Editing a nanobody against a DUF503 protein

The target is a DUF503 domain-containing protein from Actinomycetota.

Target sequence: MLVALERFDLRIPGCGSLKEKRHVVKTLTAAIRQKFNVSVAEVDHHDLWQRTTLGVSVVATDGYHAKRVLHEVEKLVDRWGEVEIIEAELSIHSPDD

Starting nanobody: QVQLVESGGGLVQAGGSLRLSCAASGRTSSDSPMGWFRQAPGKEREFVAVVNWSNGTTDYAHSVKGRFTISRDNAKNTVYLQMNSLKPEDTAVYYCAVEQKQYDGEYEIYWGQGTQVTVSS

A model of the two together, with the target as the first chain:
Amino acid sequence: MLVALERFDLRIPGCGSLKEKRHVVKTLTAAIRQKFNVSVAEVDHHDLWQRTTLGVSVVATDGYHAKRVLHEVEKLVDRWGEVEIIEAELSIHSPDD
Amino acid sequence: QVQLVESGGGLVQAGGSLRLSCAASGRTSSDSPMGWFRQAPGKEREFVAVVNWSNGTTDYAHSVKGRFTISRDNAKNTVYLQMNSLKPEDTAVYYCAVEQKQYDGEYEIYWGQGTQVTVSS
């Protein structure tokens, strides 16, 4: 059993308020949850007008499958017109040896 | 009620510097981003810079990064925008803003009246 985790540092260039940002983040995270069987949450930069960090994770038996799922998540985020990827970092974790 | 008073605008030659100040009165929460927007004639208001009130984290628009520096004086409840290497494209009314969480969990944004910055070539 393994966990794949991807961290997305995002810019929201048109955003002018936390209220507006909250709507953008909710819409994006809902789209990710609807299309993929993954966990997603905002994990940093809650308090900046044009920044957010999303964490996305998936439990899998096989790292190839997990990476493919997160690659598809990355494609969705990359095409999301309201956000710009600053950095995306993927890591694979095994809970036990 | 939060009130914001900007100062420090004016006329400056290209390549010059200005320092804007924004004094806040009223309560601000630890989750209160405070910073600057600007609006040039015929354009929409755009983000310039922000500082997180509690931890000092900053962010800048791409067009000003490396030239502008936002800072905060906790004792004076004031934010500053140091504007260096000014360009004619920086000509705008600069607005101070703070966004504050209300009792009902909703955020409200408060604006200053604005200060004019004019950069001549």

The site on the target comprises helical residues Leu18, Lys19 and Arg22, strand residues Arg11 and Arg51, and loop residues Gly16, Ser17 and His45 through Gln50. All structures and outcomes here come from computation and may not reflect real binding.

Each candidate is made from, and compared with, the best design so far, called the template. Edited residues are the nanobody's, numbered sequentially along its chain, and the partners they touch are the target's.

1. Consider Asp59 to Thr in CDR2, with Ala97 to Leu and Tyr107 to Phe in CDR3. Asp59 forms a salt bridge with target Arg11 and rests against Arg51, Ala97 touches Trp49, and Tyr107 touches Leu18. Do the edits raise, lower or preserve binding? Result: They sharply lower predicted binding, and no reliable pose emerges. Lost charge pairing or crowding at target Trp49 could be responsible.

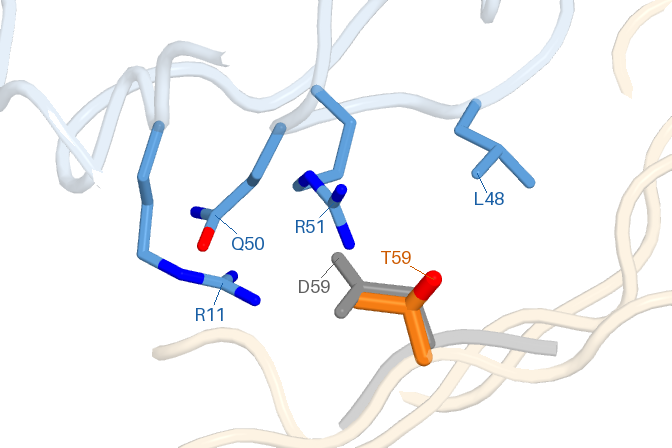
Asp59 to Thr near target Arg11 and Arg51, overlaid on the earlier pose, with the old side chain gray, the new one orange and target residues blue. Throughout, dashed lines are the polar contacts of just the one model drawn; only those that persist from model to model count as bonds in the text.

2. Take Glu99 to Tyr and Ile109 to Trp in CDR3. Glu99 lies against target Ser17 and Leu18 and hydrogen-bonds to Trp49 and the backbone of Leu18 and Lys19. Ile109 grazes Gly16 and Trp49. Is it true, as my colleague thinks, that binding weakens? Result: Yes, predicted binding is far weaker, with no settled pose. A carboxylate suits backbone NH groups, and an aromatic ring probably cannot stand in for it.

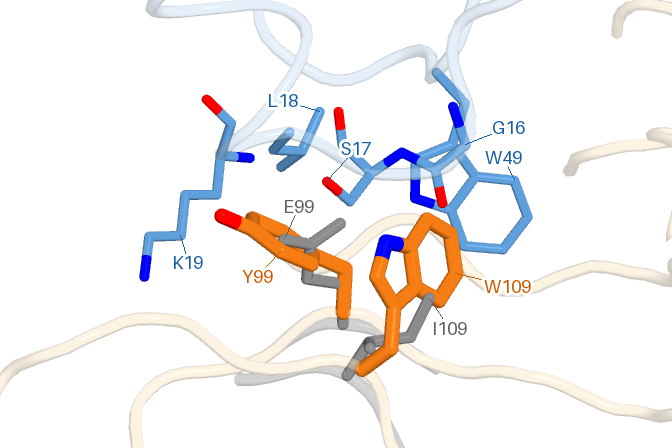
Glu99 to Tyr and Ile109 to Trp near target Leu18 and Trp49, overlaid on the earlier pose.

3. Evaluate Pro33 to Ala in CDR1 with Glu99 to Asp: better, worse or equivalent? Pro33 touches target Leu18 and Trp49, and Glu99 hydrogen-bonds to Trp49 and the Leu18 and Lys19 backbone. Result: A better binder, as predicted, and the new template. Ala33 retains proline's contacts. Asp99 gives up target Ser17 and Lys19 but keeps its bonds to the Leu18 backbone and Trp49, nestling against both residues. The nanobody's Ser32 backbone now bonds to target Asp47, while its Val50 reaches Leu48 and its Ile109 settles on Trp49. Smaller side chains may allow a closer fit, though neither edit can be credited alone.

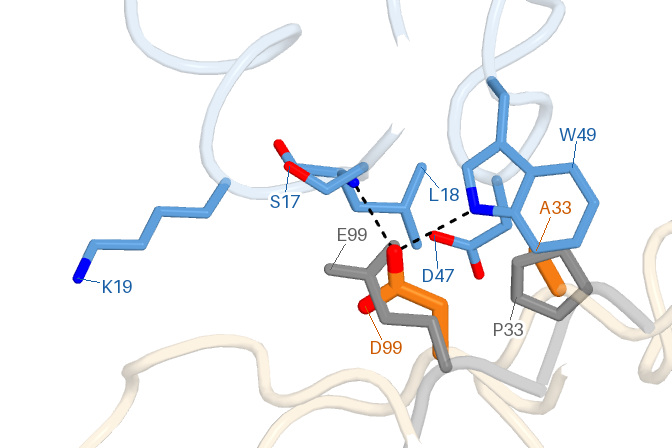
Glu99 to Asp and Pro33 to Ala near target Leu18 and Trp49.

4. Consider Asn52 to Glu in CDR2, Ala97 to Val and Tyr107 to Glu. Asn52 brushes target Asp47 and Leu48, Ala97 touches Trp49, and Tyr107 now covers Leu18 and Lys19. What happens to binding? Result: It is predicted to fall steeply, and the pose is uncertain. Glu52 may repel target Asp47, and Glu107 offers Leu18 little nonpolar surface.

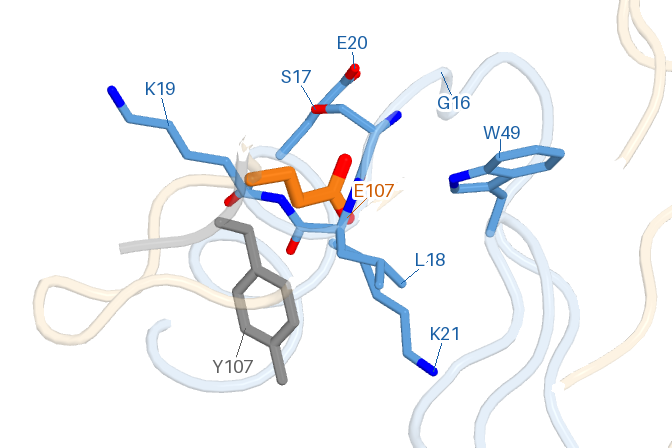
Tyr107 to Glu near target Leu18 and Lys19, overlaid on the earlier pose.

5. Take Thr57 to Leu and Asp59 to Tyr in CDR2. Thr57 grazes target His45 and Leu48, while Asp59 now pairs with both Arg11 and Arg51. My colleague expects poorer binding; do you agree? Result: The prediction agrees, by a wide margin, and gives no dependable pose. The target's arginines probably need a negative partner.

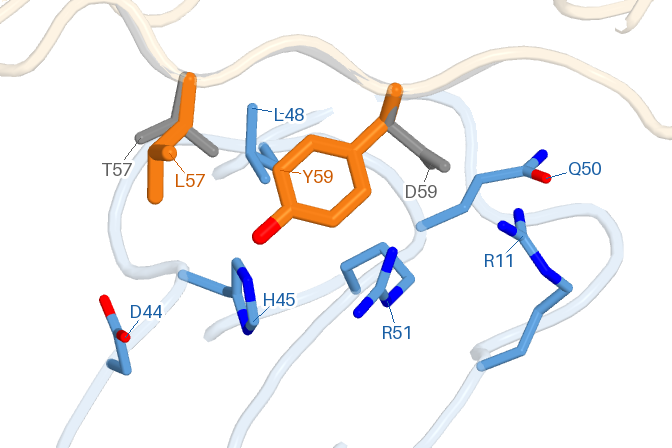
Asp59 to Tyr and Thr57 to Leu near target Arg11, Leu48 and Arg51, overlaid on the earlier pose.

6. Evaluate Asp99 to Leu with Tyr107 to Phe. Asp99 bonds to target Trp49 and the Leu18 backbone, and Tyr107 covers Leu18 and Lys19. Better, worse or equivalent? Result: A much worse predicted binder, with no clear pose. Leucine resembles aspartate in shape but cannot accept hydrogen bonds, which may leave the target's donors unsatisfied.

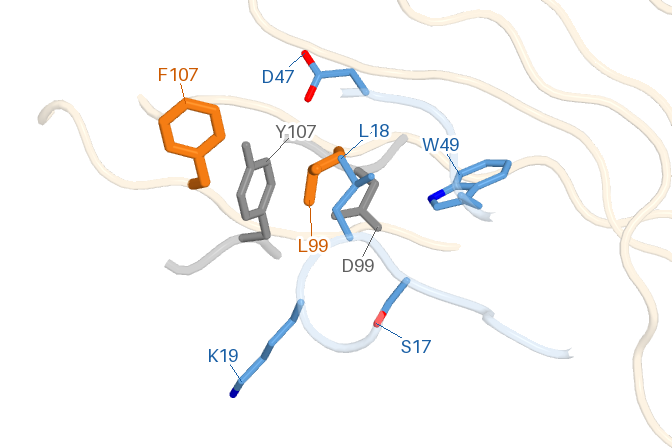
Tyr107 to Phe and Asp99 to Leu near target Leu18, Lys19 and Trp49, overlaid on the earlier pose.

7. Consider Val50 to Phe in CDR2 with Tyr107 to Leu. Val50 sits against target Leu48 and Trp49, and Tyr107 against Leu18 and Lys19. Does binding rise, fall or hold? Result: Modelled binding falls greatly, and placement is unreliable. Phenylalanine may overfill valine's space, while leucine lacks tyrosine's broad face.

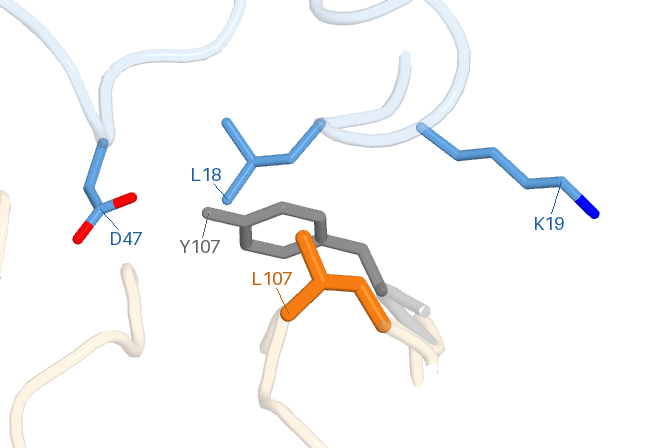
Tyr107 to Leu near target Leu18 and Lys19, overlaid on the earlier pose.

8. Take Gly105 to Glu, Tyr107 to Asp and Ile109 to Val in CDR3. The Gly105 backbone bonds to target Arg22, Tyr107 covers Leu18 and Lys19, and Ile109 touches Trp49. Is my colleague justified in expecting weaker binding? Result: Yes, it is computed to be far weaker, without a trustworthy pose. Nearby positive charges apparently do not make the added acids worth the lost packing or glycine flexibility.

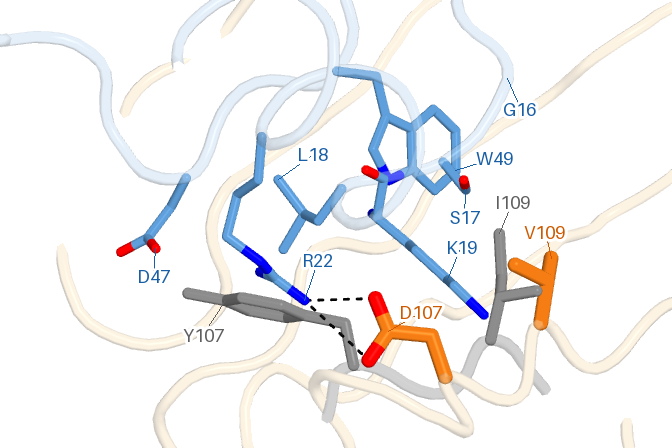
Tyr107 to Asp and Ile109 to Val near target Leu18, Lys19 and Trp49.

9. Evaluate Gly35 to Asp in CDR1, Val51 to His in CDR2 and Ile109 to Gly. Gly35 skims target Trp49, Val51 skims Leu48, and Ile109 rests on Trp49. Better, worse or equivalent? Result: Far worse in the prediction, with the pose unresolved. The edits plausibly strip nonpolar cover from target Trp49 while pushing a charge toward it.

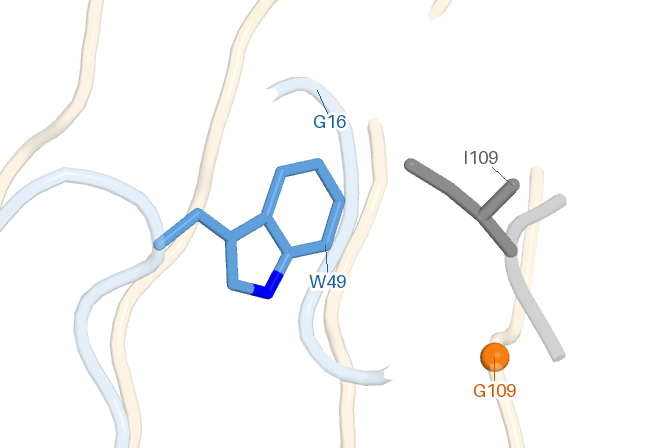
Ile109 to Gly near target Gly16 and Trp49.

10. Consider Ala33 to Trp, Asp99 to Tyr and Ile109 to Trp. All three template residues touch target Trp49, and Ala33 and Asp99 also meet Leu18. Is binding raised, lowered or preserved? Result: It is predicted to be greatly lowered, with no convincing pose. So many large rings probably cannot fit, and the carboxylate's hydrogen bonds are forfeited too.

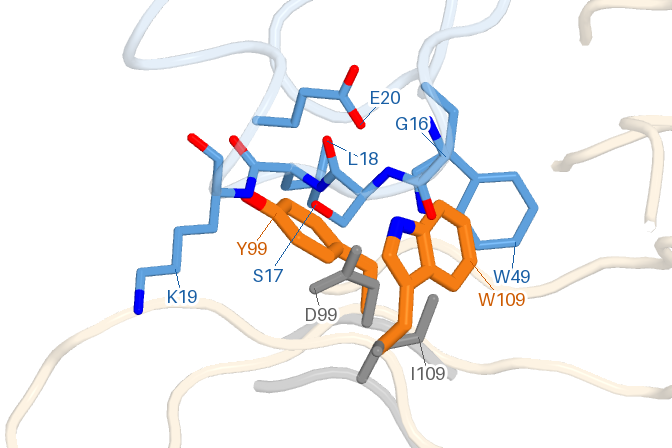
Asp99 to Tyr and Ile109 to Trp near target Leu18 and Trp49, overlaid on the earlier pose.

11. Take Ala97 to Met, Asp99 to Phe and Tyr107 to Ile. Ala97 touches target Trp49, Asp99 bonds to Trp49 and the Leu18 backbone, and Tyr107 covers Leu18 and Lys19. Does binding suffer, as my colleague suspects? Result: Yes, severely in the model, which finds no firm pose. Hydrophobic bulk seems a poor substitute for polar contacts here.

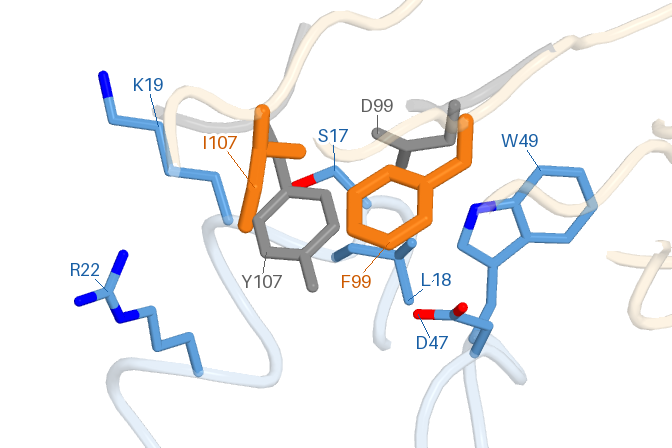
Asp99 to Phe and Tyr107 to Ile near target Leu18, Lys19 and Trp49, overlaid on the earlier pose.

12. Evaluate Thr57 to Ile with Glu106 to Gln in CDR3. Thr57 grazes target His45 and Leu48, and Glu106 now only brushes Lys19. Better, worse or equivalent? Result: A much worse predicted binder, lacking a reliable pose. Such light contacts do not explain the drop, although losing a negative charge near target Lys19 may contribute.

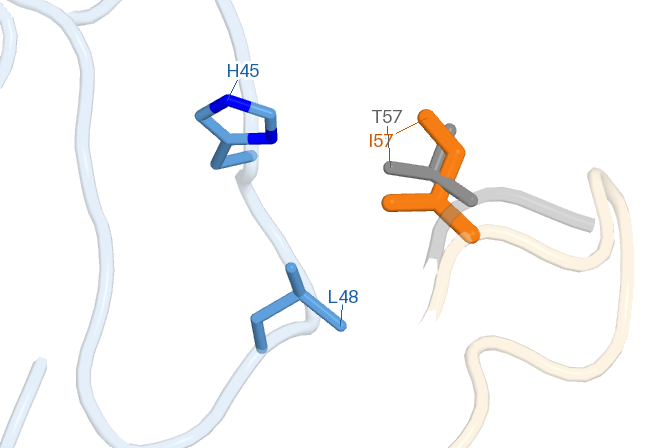
Thr57 to Ile near target His45 and Leu48.

13. Consider Asp31 to Ile and Ser32 to Lys in CDR1, with Glu106 to Asp. Asp31 lies near the like-charged target Asp47, the Ser32 backbone bonds to Asp47, and Glu106 brushes Lys19. Does binding rise, fall or hold? Result: Predicted binding rises, and this candidate becomes the template. Ile31 has no steady contact, Lys32 leans on target Asp47, and Asp106 forms a salt bridge with Lys19. Elsewhere, the nanobody's Glu108 also pairs with target Lys19, its Asn52 bonds to the His46 backbone, and its Ile109 reaches Ser17. Ala33 loses touch with target Leu18 and Trp49. Better charge matching is the likely reason, though the edits' shares are unknown.

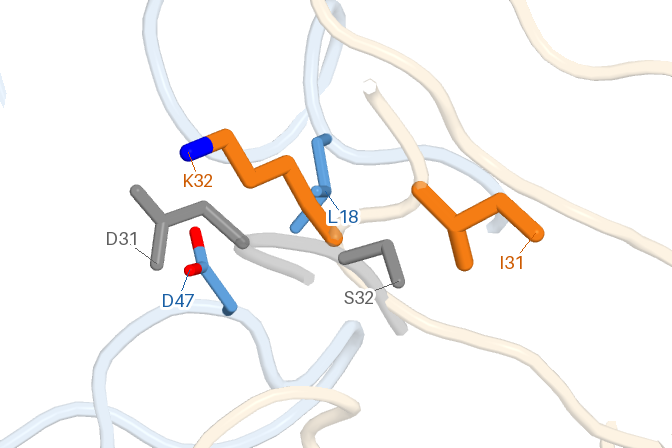
Ser32 to Lys and Asp31 to Ile near target Leu18 and Asp47.

14. Take Asp59 to Trp and Asp99 to Tyr. Asp59 pairs with target Arg11 and Arg51, and Asp99 bonds to Trp49 and the Leu18 backbone. My colleague foresees weaker binding; what is your opinion? Result: The model supports your colleague, showing a large loss and no definite pose. Both polar sites probably miss their carboxylates.

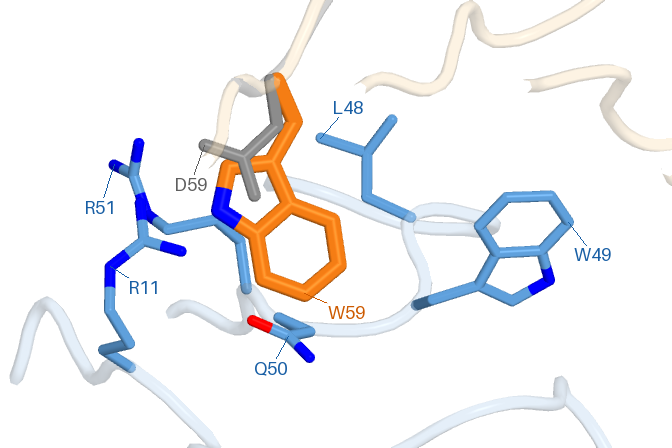
Asp59 to Trp near target Arg11 and Arg51, overlaid on the earlier pose.

15. Evaluate Gly35 to Glu, Asp106 to Ser and Tyr107 to Phe. Gly35 skims target Trp49, Asp106 pairs with Lys19, and Tyr107 now spans Leu18, Lys19 and Arg22. Better, worse or equivalent? Result: Far worse by prediction, with placement in doubt. Serine cannot form the salt bridge, and Glu35 may crowd target Trp49. Phe107 recurs in weaker candidates, but never alone.

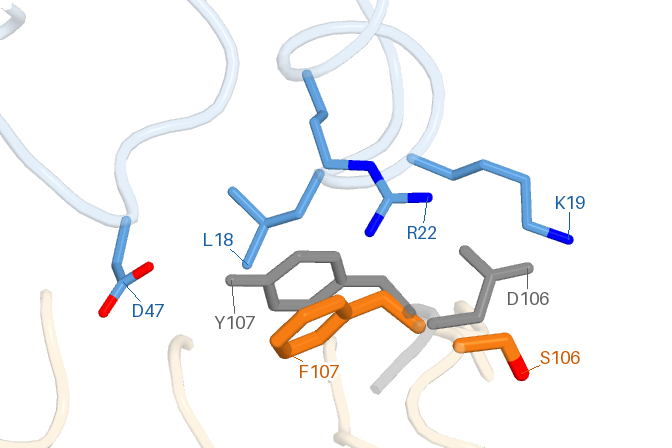
Tyr107 to Phe and Asp106 to Ser near target Leu18, Lys19 and Arg22, overlaid on the earlier pose.

16. Consider Val50 to Leu with Glu108 to Trp in CDR3. Val50 touches target Leu48 and Trp49, and Glu108 pairs with Lys19. How does binding respond? Result: It is expected to drop steeply, and no secure pose appears. Tryptophan cannot supply the salt bridge, and even leucine may be too large at position 50.

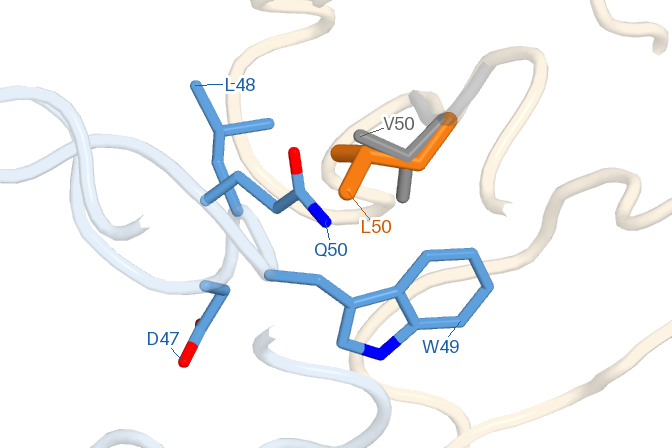
Val50 to Leu near target Leu48 and Trp49, overlaid on the earlier pose.

17. Take Asn52 to Tyr, Asp106 to Trp and Ile109 to Asn. Asn52 bonds to the target's His46 backbone, Asp106 pairs with Lys19, and Ile109 touches Ser17 and Trp49. Is binding poorer, as my colleague believes? Result: Yes, much poorer as modelled, with an uncertain pose. Rings replace compact polar groups and an amide replaces nonpolar packing, so any of the edits could be responsible.

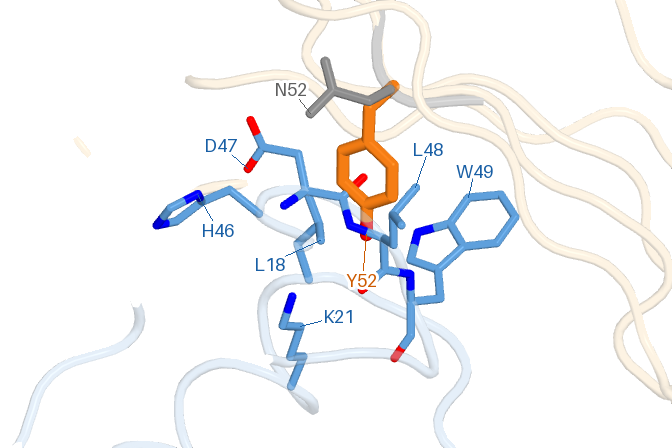
Asn52 to Tyr near target His46, Asp47 and Leu48, overlaid on the earlier pose.

18. Evaluate Asp99 to Phe with Tyr107 to Glu. Asp99 bonds to target Trp49 and the Leu18 backbone, and Tyr107 spans Leu18, Lys19 and Arg22. Better, worse or equivalent? Result: A far worse predicted binder, with no dependable pose. Net charge is unchanged, which suggests that where the acid and the ring sit is what matters.

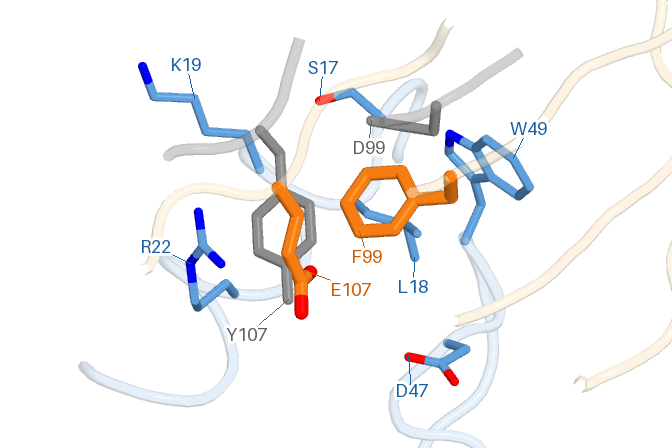
Tyr107 to Glu and Asp99 to Phe near target Leu18, Arg22 and Trp49.

19. Consider Thr28 to Ile in CDR1 with Asn52 to Ser. Thr28 has no steady contact, and Asn52 bonds to the target's His46 backbone. Do the edits raise, lower or preserve binding? Result: They roughly preserve predicted binding, and the template stays. Ile28 also makes no lasting contact, while Ser52 bonds to target Asp47 instead. The nanobody's Lys32 gains contact with target Leu18, and its Tyr107 backbone bonds to Lys19. One small polar residue seems able to replace another here.

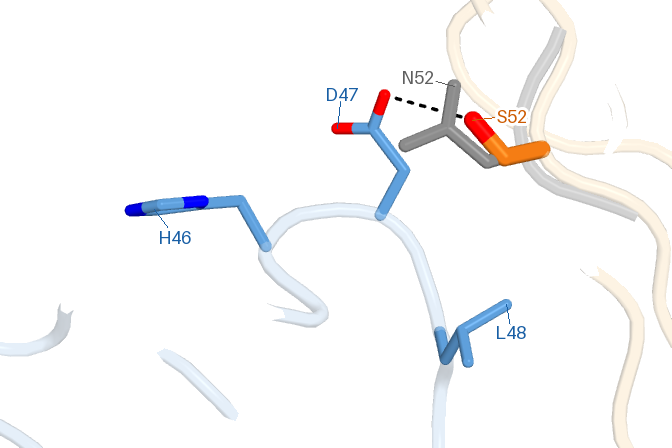
Asn52 to Ser near target His46, Asp47 and Leu48.

The best design is candidate 13, which carries Asp31 to Ile, Ser32 to Lys, Pro33 to Ala, Glu99 to Asp and Glu106 to Asp. It is predicted to bind far better than the starting nanobody, and its modelled interface is confident.

Final sequence: QVQLVESGGGLVQAGGSLRLSCAASGRTSSIKAMGWFRQAPGKEREFVAVVNWSNGTTDYAHSVKGRFTISRDNAKNTVYLQMNSLKPEDTAVYYCAVDQKQYDGDYEIYWGQGTQVTVSS

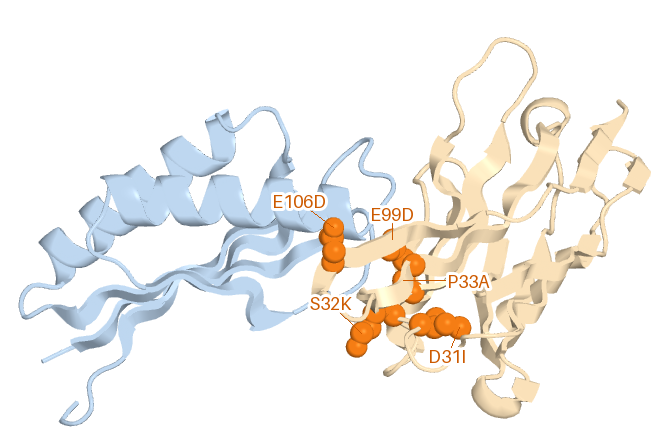
The final complex, with the target pale blue, the nanobody pale orange and side chains that differ from the start as orange spheres.

What does this target want? Every candidate combines edits, so preferences at single positions are inferences. The predictions favor a snug nonpolar setting for target Trp49, built from the nanobody's framework Phe37 and Phe47, which are never edited, and its Val50, Ala97 and Ile109. They favor tyrosine at 107, across target Leu18, Lys19 and Arg22, alongside the Gly105 backbone bond to Arg22.

They also favor precisely placed nanobody acids: Asp99 for target Trp49 and the Leu18 backbone, Asp59 for Arg11 and Arg51, and Asp106 and Glu108 for Lys19. Near target His46 and Asp47, they favor a small, neutral polar residue at 52 and a CDR1 with Ile31 and Lys32, free of the acid at 31.

The predictions argue against neutralizing the acids at 59, 99, 106 and 108, replacing Tyr107 or Ile109, putting hydrophobic residues at 57, or adding bulk or charge at nanobody positions 33, 35, 50 and 97 around target Trp49.